Edits to a Helical Minibinder at the Tryptophan Face of a Hint Domain Protein

The most distinctive residue of this site is a tryptophan, exposed on a helix of the target, whose broad aromatic surface offers a binder a large nonpolar contact. The target is a Hedgehog/Intein (Hint) domain-containing protein from Thioclava sp. SK-1, and the sequence shown may be one domain of it. Hint domains are best known for protein splicing and for the self-processing of Hedgehog proteins.

Target sequence: MQLAQDMVVLTGIAQGATVSTLEGDLPVEYLTPGDRVITRSGARVLRAVTVTQVEAPMIRVQAGSLGHGRPGQDLLLGSETRVLLRDWRAKALFGRDQVLIEVAMLKDGRYVAEVSAHTNMFSLHFDMPEVIYVDGVELEADPEITCS

The binder is a 93-residue helical minibinder.

Starting design: NVEELFEAFINYFKKIDFNILALAFQRLYEEFEEIEEKGLSSEEREELLRKLEEQLAAFKEGREDYPGDPSDPINKAFDAIIEVYEEIIKELQ

In silico complex, binder last:
């Protein structure tokens, strides 16, 4: 039993992913409050970083599998992390050129798959909801605060 | 019946862990139910046809990402949704 050590983290970015910032693409584990992160709203100041060690199911997105060479490397995400689709999936599902959707909805058992992972998960917090660039994939940085 | 057919496909796609096709079928079913409740004007029918043809083209594009033989569960799943889209389009024409 690992309840005290295994927190359930449904959103976030696994250690090793790179985040686009005004100082360049940096590993997520190098980010600290005060860093200026590139978002779809412009450069924004990172207010907080939450790091949680997890042993849980996560979603692996194989390099290139979301079209346009994205992600640039395999990307490991919490299952409820919302990513921006820009390929055939957006048109097929929603009749749109792009759509933001939970990454778990994209599972295909091959390129986007659930895996068990033991890693550090990072959540990046800003003053407002932001969409950041992680290995070239647009994704939501701040999960909404949920009431329990 | 139609509801049973949609549920069977959705359950199959979930069984092979291909969530995007399960979602596609669920959304298609929801659109079908809305049409049955409200009906369609001639203009709404033509717009629906354009939407469905665009989605069908997108599924055919996506299929190209999954090379393999016809017996592969992923290829069967694409064949199923493409066939359903083609049949619905035929019925609306």
């Amino acid at each position: 039993m690992q309840l005290a050590q295994d927190m359930v983290v449904l959103t976030g970015i696994a250690q090793g992913a790179t985040v686009s910032t005004l100082e360049g693409d940096l590993p997520v584990e190098y980010l600290t409050p005060g860093d200026r992160v590139i978002t779809r709203s412009g450069a924004r100041v990172l207010r907080a970083v939450t790091v949680t060690q997890v042993e849980a199911p996560m979603i692996r997105v194989q390099a290139g599998s979301l079209g346009h060479g994205r992600p640039g490397q395999d990307l490991l995400l919490g299952s409820e992390t919302r990513v921006l689709l820009r390929d055939w999936r957006a048109k097929a599902l929603f009749g749109r050129d792009q759509v933001l959707i939970e990454v778990a909805m994209l599972k295909d058992g091959r390129y986007v798959a659930e895996v068990s992972a033991h890693t550090n998960m990072f959540s990046l917090h800003f003053d407002m909801p932001e969409v950041i660039y992680v290995d070239g994939v647009e994704l939501e940085a701040d999960p909404e605060i949920t009431c329990s | 019946n139609v509801e049973e057919l949609f549920e069977a496909f959705i359950n199959y796609f979930k069984k092979i862990d291909f969530n995007i096709l399960a979602l596609a079928f669920q959304r298609l079913y929801e659109e079908f139910e809305e049409i049955e409740e409200k009906g369609l004007s001639s203009e709404e029918r033509e717009e629906l046809l354009r939407k469905l043809e665009e989605q069908l083209a997108a599924f055919k594009e996506g299929r190209e990402d999954y090379p393999g033989d016809p017996s592969d569960p992923i290829n069967k799943a694409f064949d199923a949704i493409i066939e359903v889209y083609e049949e619905i389009i035929k019925e609306l024409q």

The tryptophan is the target's Trp88. Around it lie the target's Arg89, Lys91, Ala92, Leu93 and Phe94 on helical segments, with Met105 and Leu106 nearby and a loop running from Lys107 to Tyr111. In the starting model, the binder's Ala58, Phe59, Glu61 and Phe78 all pack against Trp88, and its Asp65 hydrogen-bonds to it. The binder's Tyr66 reaches the loop, while its Asp17, Asn19, Ile20 and Leu23 cover Lys107, Met105 and Leu93. The structures are computed, and so is every verdict on whether an edit helps, harms or leaves binding alone; nothing here is measured. Each variant is compared with the baseline, the best design so far, which at first is the starting design.

The first variant places glutamine at Phe59 and histidine at Tyr66. Phe59, on the third helix, packs on the target's Trp88 and Ala92. Tyr66, in the loop that follows, hydrogen-bonds to Asp108 and packs on Asp108, Arg110 and Tyr111. Together the edits are predicted to weaken binding greatly, and the baseline stands. The model finds no trustworthy placement for the variant, so no new contacts can be read. Both new side chains are smaller and more polar than the old, which probably suits this largely aromatic surface poorly, but the two effects cannot be separated.

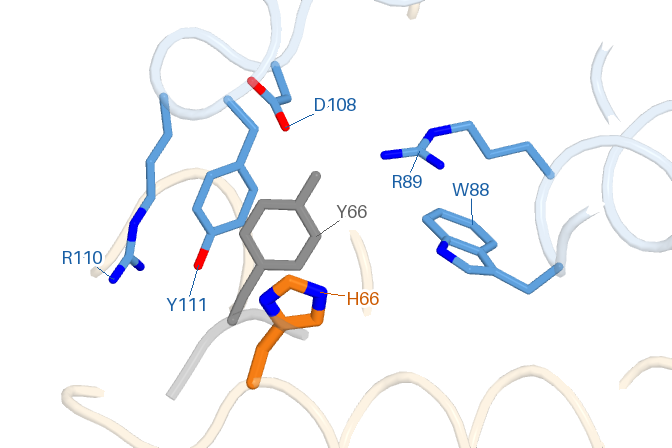
Close-up of histidine in place of Tyr66, laid onto the earlier design's pose, with the old side chain gray, the new one orange and the target's Trp88, Arg89, Asp108, Arg110 and Tyr111 blue. Throughout, dashed lines are the polar contacts of just the one model drawn; the description keeps to bonds found in a majority of the models.

The next variant puts aspartate in place of Glu61 and asparagine in place of Phe78. Both old residues pack on the target's Trp88, Glu61 from the third helix and Phe78 from the fourth. This pair, too, is predicted to weaken binding greatly, and the baseline is kept. Again the interface is not modelled with any confidence. Asparagine gives up the nonpolar ring that faces Trp88, a likely cost, though the shortened acid at position 61 may share the blame.

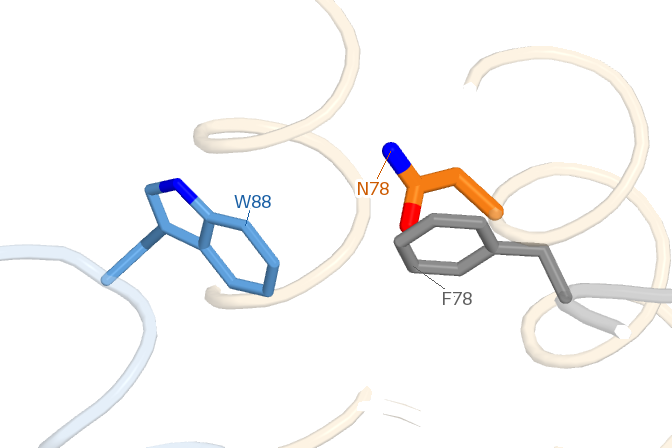
Close-up of asparagine in place of Phe78, with the target's Trp88.

Aspartate in place of Glu54 is then combined with tryptophan in place of Tyr66. Glu54, on the third helix, forms a salt bridge with the target's Lys91; Tyr66 makes the loop contacts already described. The variant is predicted to weaken binding, and is not carried forward. Asp54 makes only slight contact with Lys91, perhaps because its side chain is shorter. Trp66 packs on Trp88, Asp108 and Tyr111 but loses the hydrogen bond to Asp108 and the contact with Arg110. Contacts made by the binder's Asp17, Asn19 and Arg27 also thin out, so the loss has no single owner.

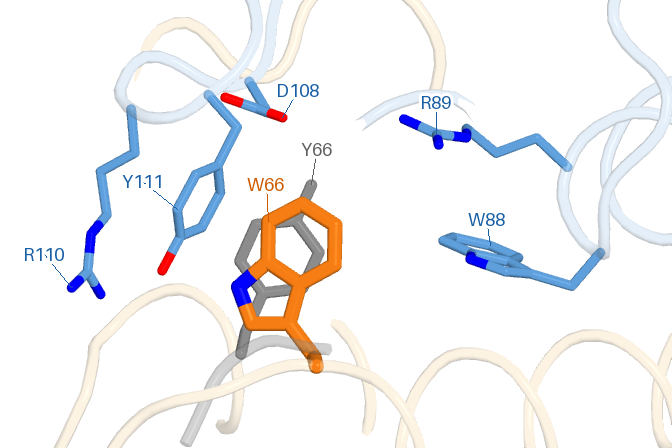
Close-up of tryptophan in place of Tyr66, with the target's Trp88, Arg89, Asp108, Arg110 and Tyr111.

On the second helix, glycine replaces Ala24 and serine replaces Arg27. Ala24 only grazes the target's Leu93, whereas Arg27 hydrogen-bonds to the backbone of Leu93 and packs on Phe94. Binding is predicted to hold about level, and the baseline does not change. Ser27 keeps no more than a slight touch on Leu93, while the binder's Leu23 gains a contact with Met105. The arginine's contacts therefore seem to matter less than they appear to, at least in this pairing.

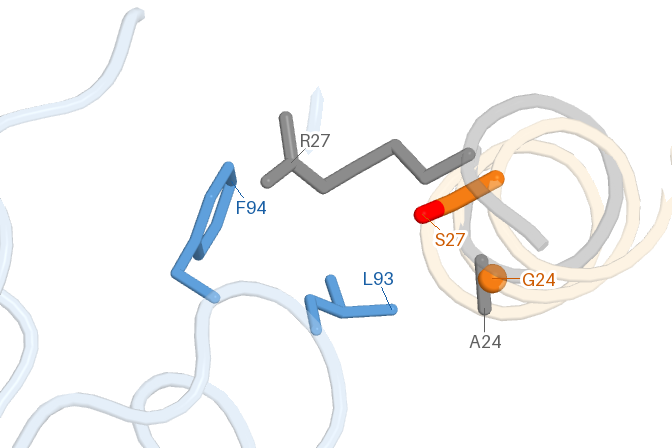
Close-up of serine in place of Arg27 and glycine in place of Ala24, with the target's Leu93 and Phe94.

Isoleucine in place of Leu23 comes with arginine in place of Phe59. Leu23 packs on the target's Leu93, and Phe59 on Trp88 and Ala92. The outcome is a large predicted weakening, and the edits are dropped. No reliable pose emerges. The likelier culprit is arginine, which brings a positive charge to a nonpolar contact close to the target's own Arg89 and Lys91, but the variant does not isolate it.

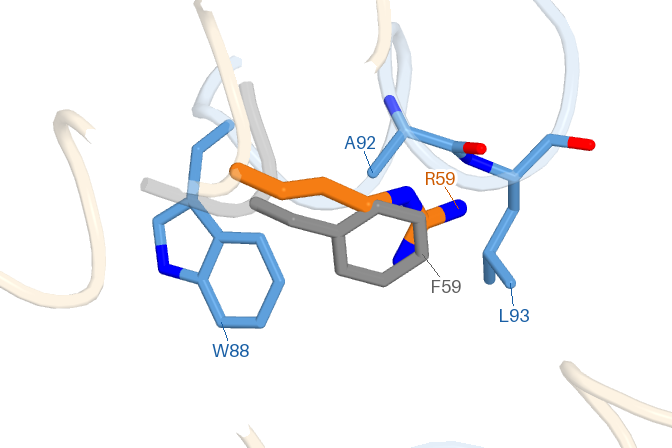
Close-up of arginine in place of Phe59, laid onto the earlier design's pose, with the target's Trp88, Ala92 and Leu93.

Valine in place of Ile20 is tried with leucine in place of Ala58. Ile20 packs on the target's Arg89 and Leu93, with a backbone hydrogen bond to Met105; Ala58 packs on Trp88, Lys91 and Ala92. The pair is predicted to leave binding essentially unchanged, so the baseline remains. Val20 packs on Trp88, Arg89, Leu93 and Leu106, and Leu58 touches the same three residues as alanine did. Exchanging one nonpolar side chain for another probably preserves the character of both contacts.

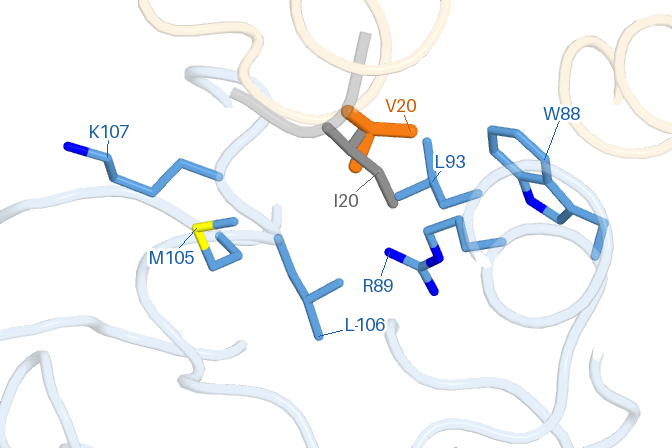
Close-up of valine in place of Ile20, with the target's Trp88, Arg89, Leu93, Met105, Leu106 and Lys107.

Valine in place of Phe59 is tested alone, against the same packing on the target's Trp88 and Ala92. It is predicted to weaken binding, and the phenylalanine stays. Val59 makes only marginal contact with either residue, and the binder's Gln55 loses its hydrogen bond to the backbone of Ala92. Since valine is nonpolar, the shortfall here is probably one of size.

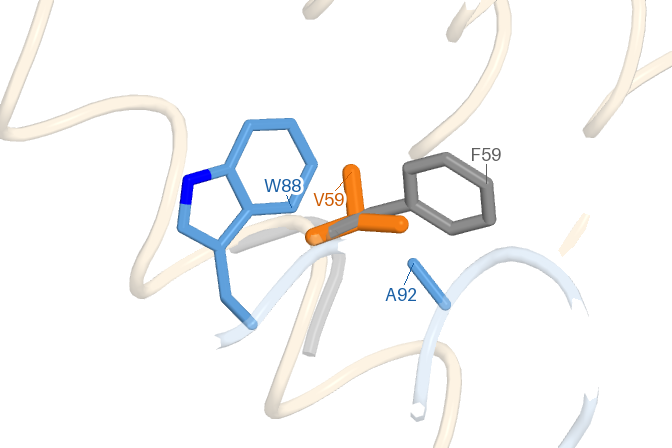
Close-up of valine in place of Phe59, with the target's Trp88 and Ala92.

Two further edits on the third helix are lysine in place of Glu46 and methionine in place of Gln55. Glu46 has no steady contact with the target, while Gln55 packs on Ala92 and hydrogen-bonds to its backbone. Predicted binding is about the same, and the baseline is retained. Lys46 also makes no steady contact. Met55 still packs on Ala92 without the hydrogen bond, so nonpolar contact may partly make up for the lost polar one.

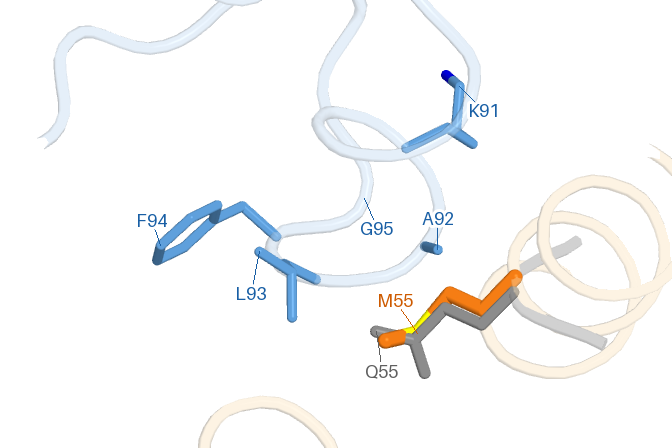
Close-up of methionine in place of Gln55, with the target's Lys91, Ala92, Leu93, Phe94 and Gly95.

Tyrosine in place of Pro67 is paired with isoleucine in place of Phe78. Pro67, in the loop, only brushes the target's Arg110 and Tyr111; Phe78 packs on Trp88. The variant is predicted to weaken binding, and neither edit is kept. Tyr67 has no steady contact, while Ile78 still packs on Trp88. Gln55 loses its contacts with Ala92, and Asn19 its packing on Met105. The contacts do not show which edit causes these losses.

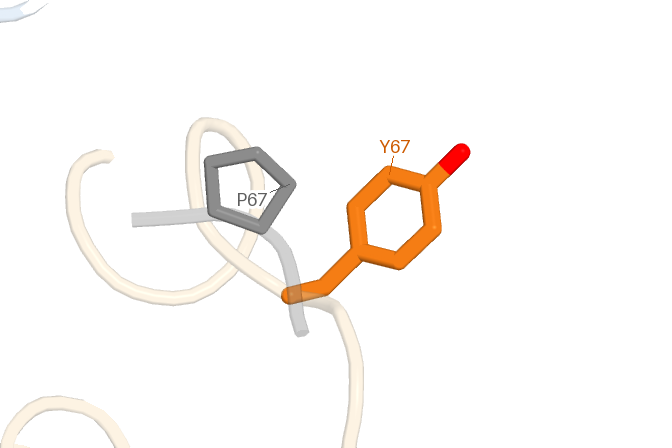
Close-up of tyrosine in place of Pro67, with the old binder laid onto the new pose and no target residue close enough to be drawn.

Methionine in place of Phe18 is a single edit in the loop before the second helix, where the phenylalanine packs on the target's Asp108. It is predicted to strengthen binding, and Met18 enters the baseline. Methionine packs on the same aspartate, while Ile20 gains a backbone hydrogen bond with Lys107 and Leu23 a contact with Met105. The direct contact is unchanged in kind, so the source of the gain remains unclear.

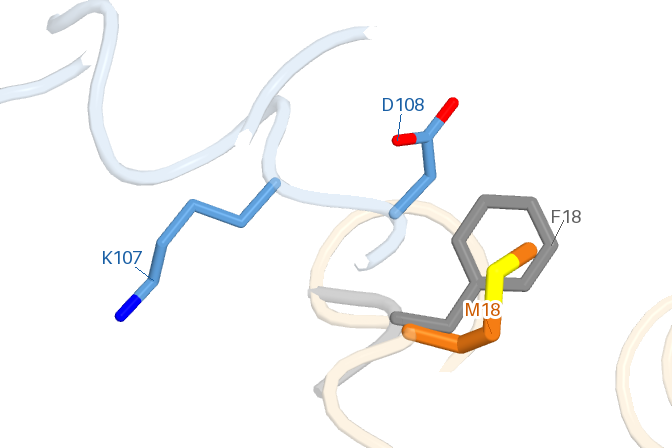
Close-up of methionine in place of Phe18, with the target's Lys107 and Asp108.

From this baseline, asparagine replaces Met18 and methionine replaces Gly62. Met18 packs on the target's Asp108, and Gly62, on the third helix, lies close to Trp88 with only slight contact. The pair is predicted to weaken binding greatly, and Met18 and Gly62 both remain. The variant has no dependable pose. A bulky side chain at position 62 may crowd the helix against Trp88, although the polar asparagine could also contribute.

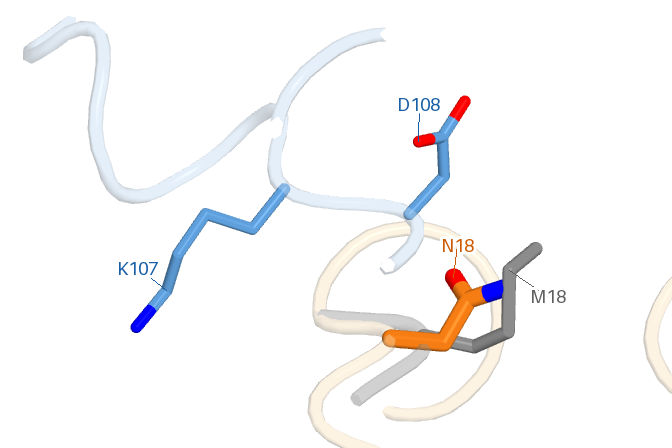
Close-up of asparagine in place of Met18, with the target's Lys107 and Asp108.

Glycine then replaces both Asp17 and Ala58. Asp17 forms a salt bridge with the target's Lys107, packs on Lys107 and Gly109, and makes backbone hydrogen bonds with Asp108 and Gly109; Ala58 packs on Lys91 and Ala92. The variant is predicted to strengthen binding, and both glycines join the baseline. This is surprising, because each glycine keeps only faint contacts, and Asn19 and Phe59 lose some of theirs. In return, Glu61 forms a salt bridge with Lys91 and Gln55 hydrogen-bonds to the backbone of Leu93. The new pairing of opposite charges may help, but neither glycine can be credited alone.

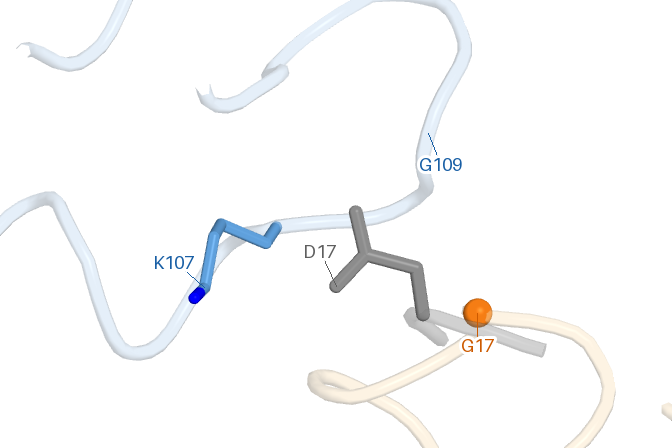
Close-up of glycine in place of Asp17, with the target's Lys107 and Gly109.

Glutamate in place of Tyr66 revisits the loop position that hydrogen-bonds to the target's Asp108 and packs on Asp108, Arg110 and Tyr111. On its own, this edit is predicted to weaken binding greatly, and the tyrosine is kept. The model gives no confident account of the new side chain's surroundings. A negative charge beside Asp108 is probably repelled.

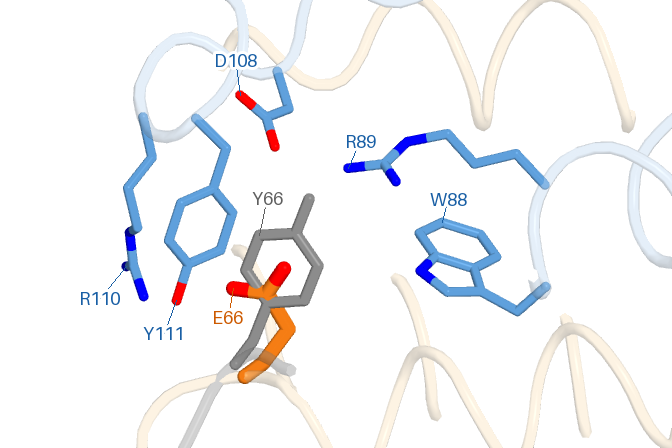
Close-up of glutamate in place of Tyr66, laid onto the earlier design's pose, with the target's Trp88, Arg89, Asp108, Arg110 and Tyr111.

Isoleucine in place of Gly62 is also a lone edit, at the glycine that lightly touches the target's Trp88. Predicted binding is again greatly weakened, and the glycine stays. No contacts can be assigned with confidence. As with methionine here, the added bulk probably does not fit beside Trp88.

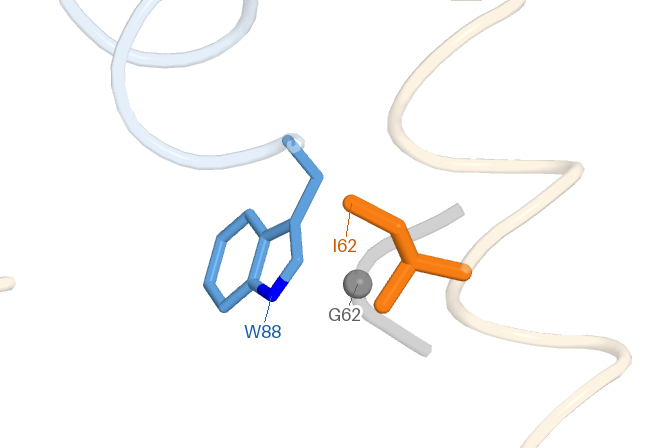
Close-up of isoleucine in place of Gly62, laid onto the earlier design's pose, with the target's Trp88.

Valine in place of Glu54 is joined by tyrosine in place of Asp65. In the current baseline Glu54 only skims the target's Lys91 and Gly95, while Asp65, near the end of the third helix, hydrogen-bonds to Trp88 and, through its backbone, to Tyr111. The variant is predicted to strengthen binding, and both edits are carried forward. Val54 packs on Lys91 and Gly95; Tyr65 packs on Trp88 and keeps the backbone hydrogen bond to Tyr111. An aromatic ring against Trp88 is a plausible source of the gain, though valine may contribute as well.

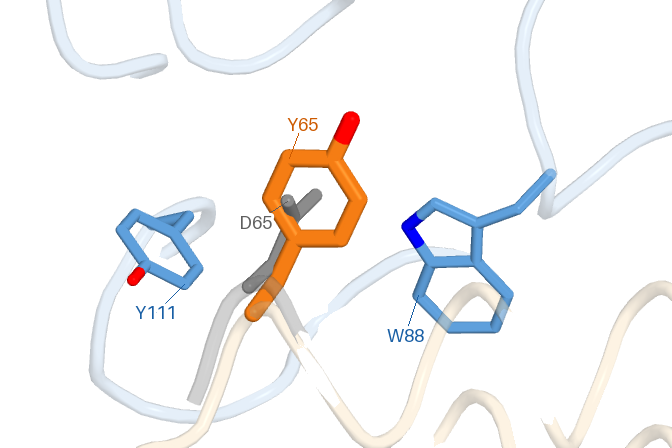
Close-up of tyrosine in place of Asp65, with the target's Trp88 and Tyr111.

This variant is the best design overall, and is predicted to bind far more strongly than the starting design. It carries Gly17, Met18, Val54, Gly58 and Tyr65.

Best design: NVEELFEAFINYFKKIGMNILALAFQRLYEEFEEIEEKGLSSEEREELLRKLEVQLAGFKEGREYYPGDPSDPINKAFDAIIEVYEEIIKELQ

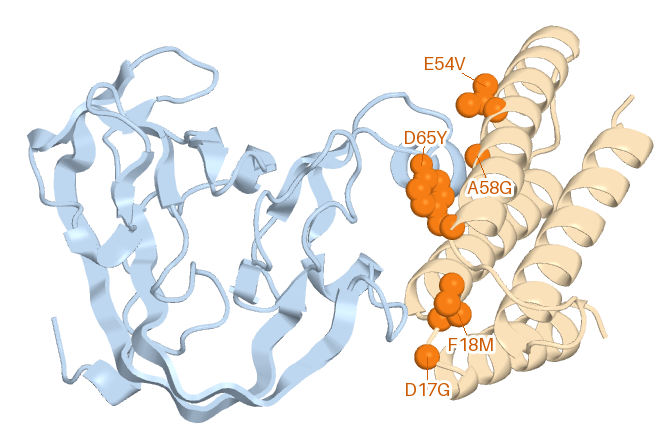
The whole complex of the best design, with the target pale blue, the binder pale orange and the side chains that differ from the starting design shown as orange spheres.

What this target appears to want, as far as the predictions go, is a nonpolar and partly aromatic surface around Trp88, bordered by a few well-placed polar contacts. Position 59 favors phenylalanine: valine alone weakens predicted binding, and the variants with glutamine or arginine fare much worse. Position 66 favors tyrosine, which combines a ring with a hydrogen bond to Asp108. Glutamate alone is strongly disfavored there, and histidine and tryptophan appear only in weaker pairs. Position 62 favors glycine, since isoleucine alone is very costly and methionine occurs in an equally poor pair.

Other preferences are less certain. Phenylalanine at 78 looks preferable to asparagine or isoleucine, but both were tested with a second edit. Methionine at 18 is supported by a single edit, while glycine at 17 and 58, and valine at 54 with tyrosine at 65, are supported only as pairs. Positions 20, 27 and 55 seem more tolerant, again on the evidence of paired edits. The predictions therefore favor keeping large nonpolar or aromatic side chains against Trp88, leaving room at position 62, and placing acids where they can meet Lys91 and not Asp108. They also caution against counting contacts alone, since the paired glycines give up several and still come out ahead.